Researcher: The target is a STAS domain-containing protein from Nonomuraea, and the binder is a nanobody.

Target sequence: MLRVTVRRDRSAVVVALKGELDLHTQPLAEDAFAQVLTETAPHPSGVIADLSELTFCDSTGLSALISARHRLAADGRPLVLAGVHDRVTQVLSLTGLDRVFGCYATVAEAASALDQDG

Starting design: QVQLAESGGGLVQPGGSLRLSCSASGGTFSLIAMGWYRQAPGKQRELVASILIFIDGFTNYADSVKGRFTISRDNVEKRVYLEMNNLKPEDTAVYYCNAIDMSNTYWGQGTQVTVSS

The two are predicted to dock like this:
Amino acid sequence: MLRVTVRRDRSAVVVALKGELDLHTQPLAEDAFAQVLTETAPHPSGVIADLSELTFCDSTGLSALISARHRLAADGRPLVLAGVHDRVTQVLSLTGLDRVFGCYATVAEAASALDQDG
Amino acid sequence: QVQLAESGGGLVQPGGSLRLSCSASGGTFSLIAMGWYRQAPGKQRELVASILIFIDGFTNYADSVKGRFTISRDNVEKRVYLEMNNLKPEDTAVYYCNAIDMSNTYWGQGTQVTVSS
Repeated sequence: MLRVTVRRDRSAVVVALKGELDLHTQPLAEDAFAQVLTETAPHPSGVIADLSELTFCDSTGLSALISARHRLAADGRPLVLAGVHDRVTQVLSLTGLDRVFGCYATVAEAASALDQDG
Repeated sequence: QVQLAESGGGLVQPGGSLRLSCSASGGTFSLIAMGWYRQAPGKQRELVASILIFIDGFTNYADSVKGRFTISRDNVEKRVYLEMNNLKPEDTAVYYCNAIDMSNTYWGQGTQVTVSS
């Protein structure tokens, strides 16, 4: 099961993914990122995917994150990852995806990075 | 359980070329990426190149090999290749194939590449 919440943290939008991101739950994540793209104000400096409570992610989940990044980049907004831990951190490093997304230990660090750039 | 079989190492002169191959067998359905690492005597194991298995268009290279090495994959057989061109003595190392899924990292036994006059 996946629970998704969307909130603002300073000038960034945080999409928190809690639980399992897989084939069955990816539509919930996709809907949340689509909601960010349709919000009217104020325009965010970037989007933070908070993975700190993500307990499972497979290749379908990684594909959903990659797709979300592509769509947000087309809208001129970065997608960064926060709260990556344990095996997810190692996978991102081994695949080079940590260079694709930008990865931070905490949401606070990700938000600070986006504020400095924005 | 994933098992990796490497081939293609050997002795080559500076400026030469080699092609490494690695095949994965066993429980490969959940593989995310495959790639190559290398370790020279007295050094830490370092990434050479990696490629995502589940999606096209994502490769990653160490800066020291960009423009000289190319990783590619065979979509059908869970096999990756490393084309190594313009080889230098600094490329001398044991080259290890690896594969990863969300739970595990798998390593081959390694193949020696030696670049010397």

How does the starting design sit?

Modeller: All structures and binding effects here are inferred by computation, not measured. Numbering runs sequentially along each chain, without an antibody scheme.

The nanobody covers a largely helical, nonpolar surface. In CDR2, Leu52, Phe54, Ile55 and Phe58 lie against a patch that includes the target's Leu62, Ile66, Leu97 and Val100, with Ile32 of CDR1 alongside. In CDR3, Ile100 and Met102 meet the target's Val91, and several residues hydrogen-bond to its Arg87. Framework Asn60 bonds to the target's Arg99, which also has the binder's similarly charged Lys66 nearby.

Researcher: The first trial is N104S. The binder's Asn104 bonds to the target's Arg87 through its backbone. What happens?

Modeller: Predicted binding is about the same, and the starting design stays. Serine keeps the bond, which needs no particular side chain.

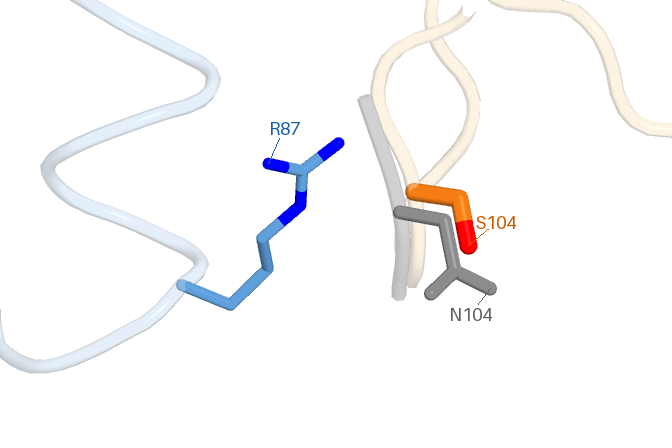
N104S beside the target's Arg87, with the old side chain gray, the new one orange and target residues blue. Only one of the repeated predictions is pictured each time, with dashes for its possible hydrogen bonds; the text goes by what most predictions agree on, which may be fewer bonds.

Researcher: What about I32A, shortening the CDR1 residue that rests on the target's Leu62?

Modeller: It is predicted to bind worse and is dropped. No reliable pose emerges, so I can only suggest that a lone methyl group fills too little of this nonpolar space.

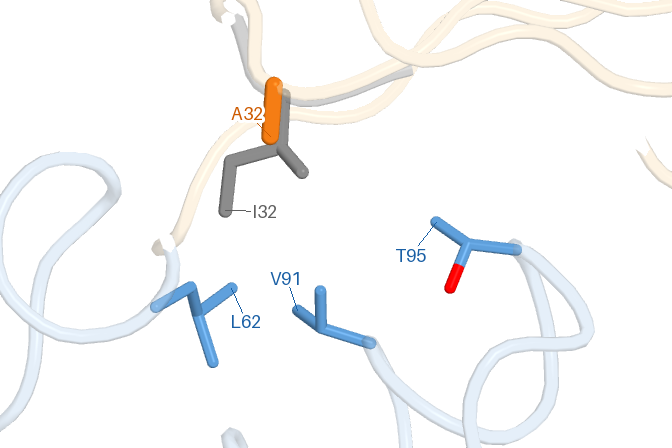
I32A with the target's Leu62, Val91 and Thr95.

Researcher: Next come S103D, N104S and T105Y together. In the binder, Ser103 grazes the target's Arg87, while Asn104 and Thr105 hydrogen-bond to it.

Modeller: The combination is predicted to bind more weakly and is not kept. Asp103 still only grazes Arg87, Ser104 has no lasting contact, and Tyr105 lies on the target's Leu94. The binder's Ile32 gains the target's Val91. Losing two bonds to Arg87 may outweigh the new packing. N104S was harmless alone, but no single substitution can be blamed.

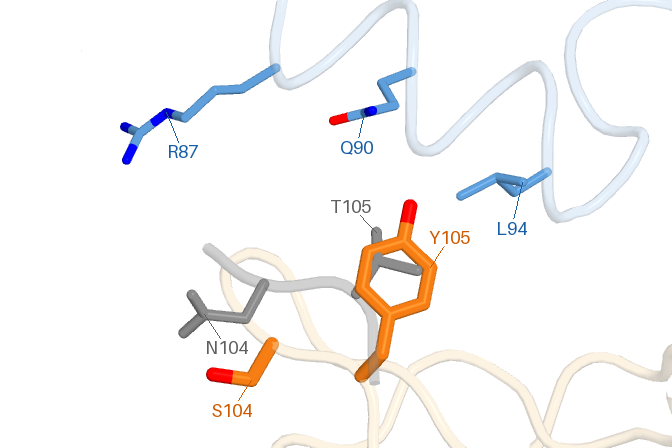
T105Y and N104S with the target's Arg87, Gln90 and Leu94.

Researcher: The binder's Leu52 nestles against the target's Thr95 and Leu97. How does L52R fare?

Modeller: That substitution is predicted to be damaging, so leucine stays. The pose is uncertain, but a long, charged side chain is probably hard to bury against this mostly nonpolar surface.

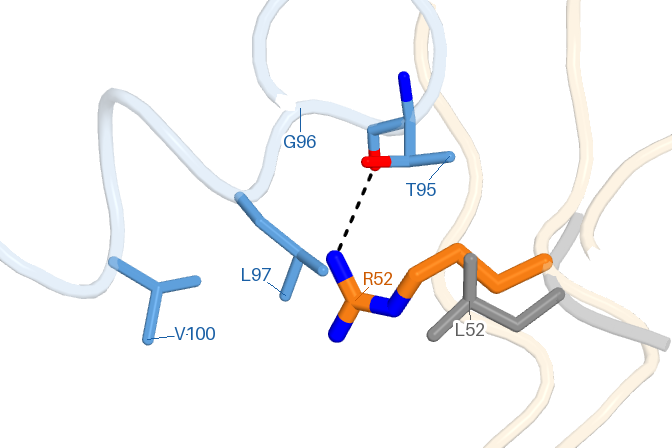
L52R with the target's Thr95, Gly96, Leu97 and Val100.

Researcher: And I100L, where the CDR3 isoleucine touches the target's Val91 and Leu94?

Modeller: It is predicted to be tolerated, without displacing the starting design. Leucine keeps both contacts and adds Thr95. Either isomer seems to supply enough nonpolar bulk.

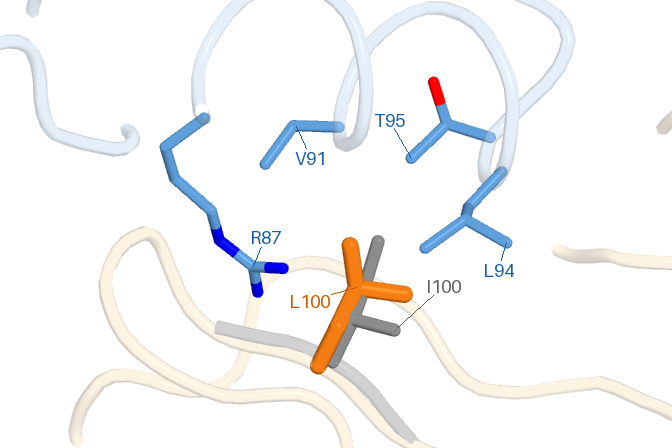
I100L with the target's Arg87, Val91, Leu94 and Thr95.

Researcher: T105D replaces the binder threonine that hydrogen-bonds to the target's Arg87. What follows?

Modeller: This is predicted to bind more tightly and becomes the best design so far. Asp105 forms a salt bridge with Arg87, and the binder's Asn60 gains contact with the target's Thr95. Pairing opposite charges probably offers more than the neutral hydroxyl did.

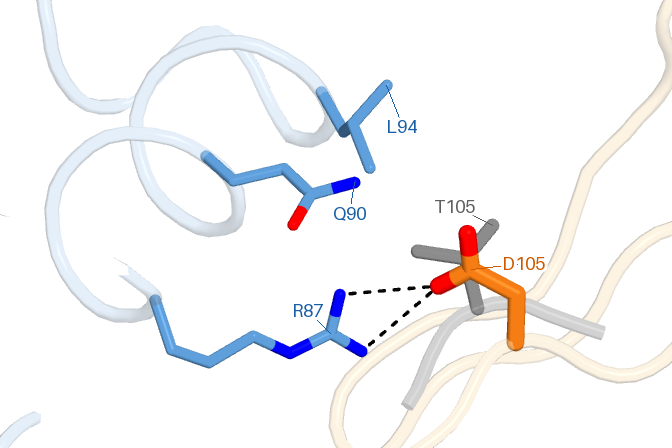
T105D with the target's Arg87, Gln90 and Leu94.

Researcher: On that design come F54I, F58L and S103I. The binder's Phe54 covers the target's Ser59, Leu62, Ser63 and Ile66. Its Phe58 touches Ile66, Leu97 and Val100, and its Ser103 skims Arg87.

Modeller: Together they are predicted to be advantageous, and all three carry forward. Ile54 touches only Leu62, Leu58 keeps Leu97 and Val100, and Ile103 remains marginal. Elsewhere, the binder's Asp56 gains a hydrogen bond to the target's His70, and its Met102 reaches the target's Asp58. Smaller aliphatic side chains may let the loops settle more closely, though the credit belongs to the set.

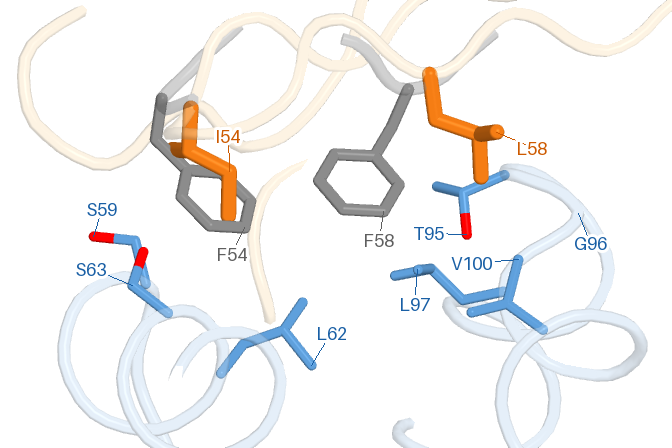
F54I and F58L with target residues including Ser59, Leu62, Leu97 and Val100.

Researcher: What does D101I do? The binder's Asp101 bonds to the target's Arg87 through its backbone.

Modeller: The design is predicted to bind far worse, with no trustworthy pose, so aspartate stays. A backbone bond alone does not explain that. Aspartate may help shape CDR3, or its charge may suit the nearby arginine.

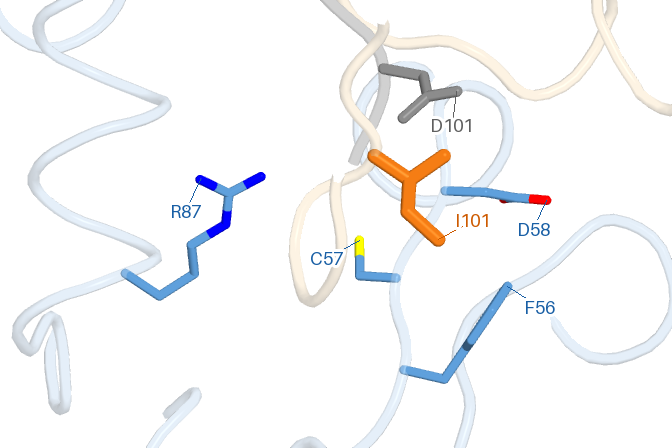
D101I with the target's Phe56, Cys57, Asp58 and Arg87.

Researcher: N104G removes the side chain from the binder's Asn104, again a backbone partner of the target's Arg87.

Modeller: Predicted binding hardly changes, and the substitution is not adopted. Glycine makes the same bond, as serine did alone, suggesting that the main chain does the work here.

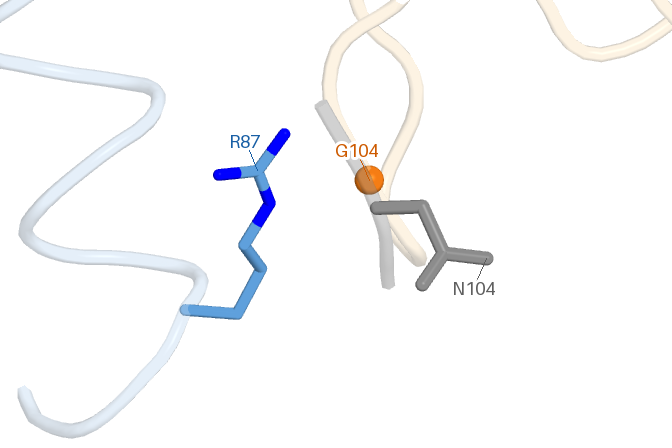
N104G beside the target's Arg87.

Researcher: How about D56S, at the CDR2 aspartate bonded to the target's His70?

Modeller: It is predicted to bind more weakly and is set aside. Serine makes no consistent contact with the target. Being shorter and uncharged, it is plausibly a poorer partner for histidine.

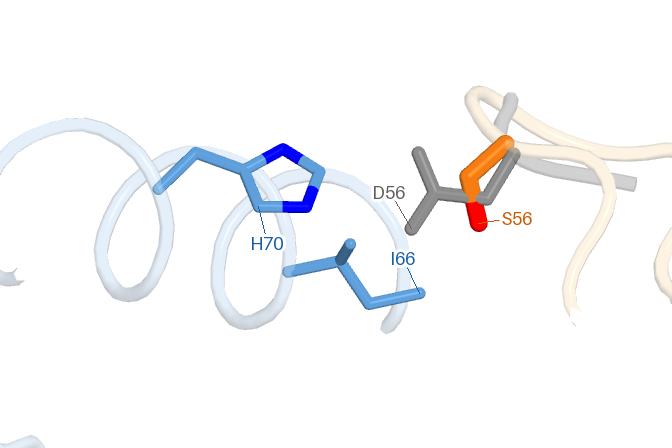
D56S with the target's Ile66 and His70.

Researcher: Next door, the binder's Ile55 leans on the target's Ile66. What comes of I55G?

Modeller: This one is predicted to be tolerated, leaving the best design so far unchanged. Glycine loses the contact, but the binder's Ile54 takes up Ile66, perhaps compensating. The bond from Asp56 to the target's His70 also disappears, so that bond alone may not explain the D56S result.

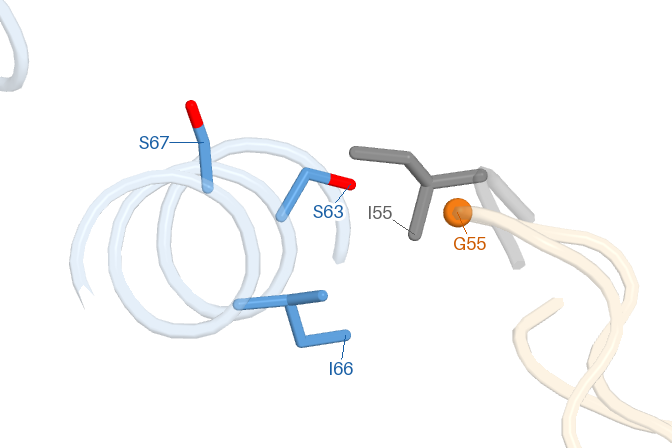
I55G with the target's Ser63, Ile66 and Ser67.

Researcher: L58V shortens the binder leucine lying on the target's Leu97 and Val100. Does that matter?

Modeller: Valine is predicted to bind worse, so leucine remains. It only brushes the target's Thr95 and Leu97, and the binder's Asp56 loses its bond to His70. This position seems to need enough length to reach into the nonpolar patch.

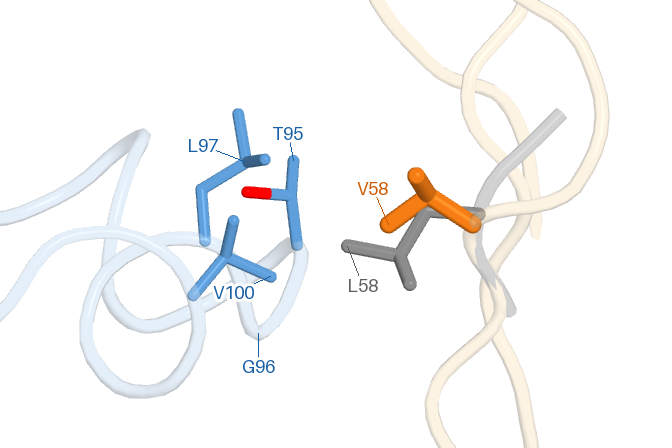
L58V with the target's Thr95, Gly96, Leu97 and Val100.

Researcher: Now take S30G, I55P and L58N together. The binder's Ser30 is just in touch with the target's Ser59, its Ile55 meets Ile66, and its Leu58 meets Leu97 and Val100.

Modeller: They are predicted to be severely damaging, and none is kept. There is no dependable pose to inspect. Asparagine puts a polar amide where leucine met hydrocarbon, and proline could distort CDR2, but the effects cannot be separated.

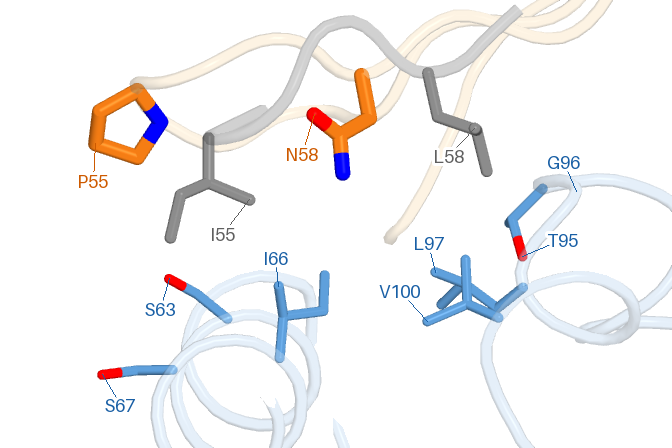
L58N and I55P with target residues including Ile66, Leu97 and Val100.

Researcher: The binder's Ser50 hydrogen-bonds to the backbone of the target's Leu94. What about S50A?

Modeller: Alanine is predicted to bind more weakly and is not carried forward. It rests against Leu94, as the binder's Tyr37 now does too. That packing apparently fails to repay the loss of the hydroxyl, which may leave a target backbone group without a partner.

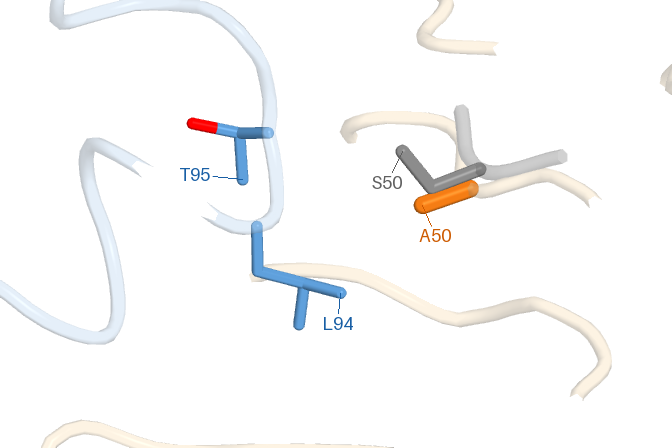
S50A with the target's Leu94 and Thr95.

Researcher: In the best design so far, the binder's Ile32 contacts the target's Ser59, Leu62 and Val91. How does I32V compare?

Modeller: It is predicted to bind better and becomes the best design so far. Valine retains only Ser59, so the contacts do not explain the gain. Perhaps it eases crowding while keeping branched bulk that alanine lacked, although alanine was tried in an earlier background.

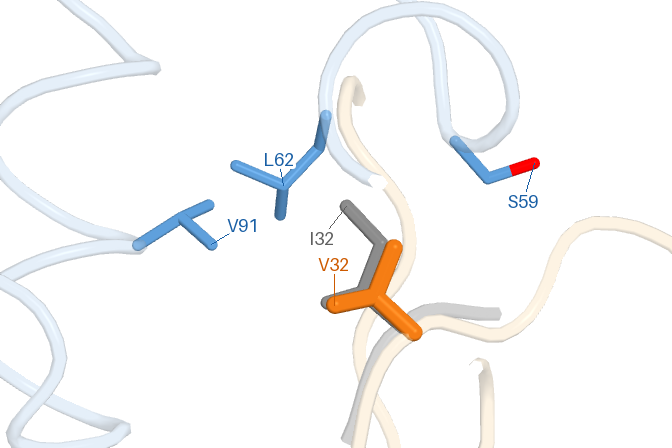
I32V with the target's Ser59, Leu62 and Val91.

Researcher: Then there is M102I. The binder's Met102 lies among the target's Cys57, Asp58, Val88 and Val91.

Modeller: The variant is predicted to bind much more weakly, so methionine stays. Isoleucine keeps the other contacts and makes a backbone bond to Arg87, but misses Val88. The binder's Asn60 also loses the target's Gly96. A long, flexible side chain probably reaches where a shorter, branched one cannot.

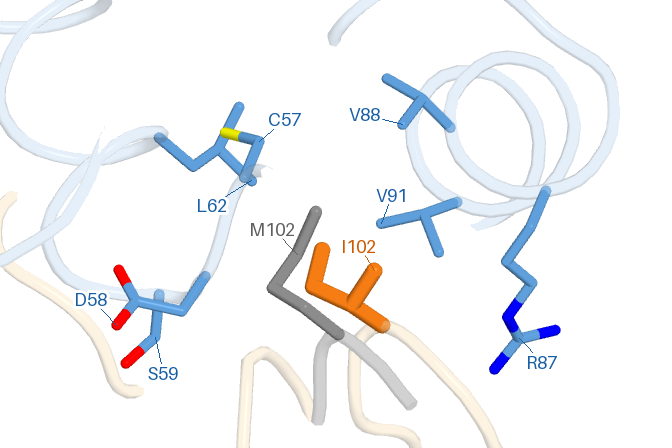
M102I with target residues including Cys57, Asp58, Val88 and Val91.

Researcher: I100L comes up again in this newer background, where the binder's Ile100 still touches the target's Val91 and Leu94.

Modeller: Predicted binding is essentially level, and isoleucine is retained. Leucine touches only Val91 this time, so the exact contacts seem to matter less than having a nonpolar residue of this size.

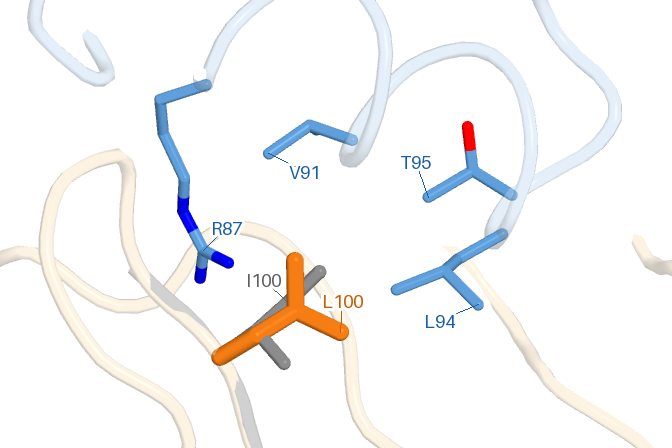
I100L with the target's Arg87, Val91, Leu94 and Thr95.

Researcher: What of S30D, L58T and M102Y together? The binder's Ser30 skims the target's Ser59, its Leu58 covers Leu97 and Val100, and its Met102 meets Cys57, Asp58, Val88 and Val91.

Modeller: That set is predicted to bind far worse and is discarded. No convincing pose is found. Threonine may be too short, like valine, and tyrosine too bulky for methionine's place, but neither is isolated and Asp30 could contribute.

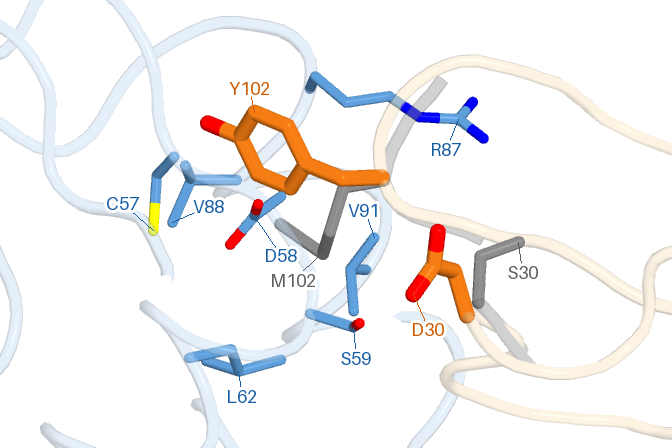
M102Y and S30D with target residues including Cys57, Ser59, Val88 and Val91.

Researcher: And S30N alone, at the binder serine that grazes the target's Ser59?

Modeller: It is predicted to be tolerated, with no gain, so serine stays. Asparagine makes equally slight contact, as fits a position at the rim of the interface.

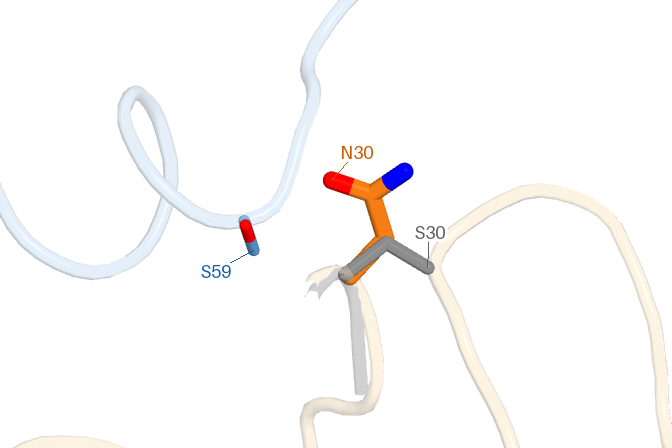
S30N beside the target's Ser59.

Researcher: Which design is best overall?

Modeller: The one carrying I32V, F54I, F58L, S103I and T105D. It is predicted to bind far more tightly than the starting design, though confidence in its modelled interface is only moderate.

Final design: QVQLAESGGGLVQPGGSLRLSCSASGGTFSLVAMGWYRQAPGKQRELVASILIIIDGLTNYADSVKGRFTISRDNVEKRVYLEMNNLKPEDTAVYYCNAIDMINDYWGQGTQVTVSS

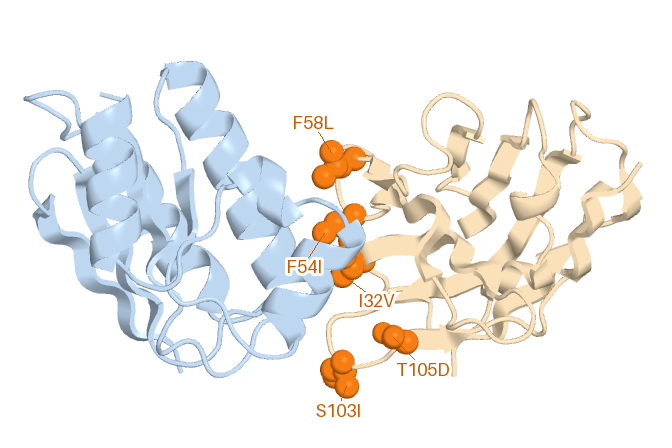
The whole final complex, with the target pale blue, the binder pale orange and side chains that differ from the start as orange spheres.

Researcher: What does this target want from a binder?

Modeller: The predictions favor well-fitted nonpolar side chains with specific polar partners around them. On the binder, that means leucines at 52 and 58 against the target's Leu97 patch, methionine at 102 reaching Val88, valine at 32, and isoleucine or leucine at 100. Isoleucine at 54 fits, though its support comes only from a combined trial.

Among polar residues, they favor the binder's Asp105 and Asp101 near the target's Arg87, Ser50 against the backbone of Leu94, and Asp56 near His70. Binder positions 30, 55 and 104 accept the single substitutions tried. The changes to avoid are a positive charge at 52, shrinking 32 to alanine, shortening 58, removing the hydroxyl at 50, serine at 56, and isoleucine at 101 or 102.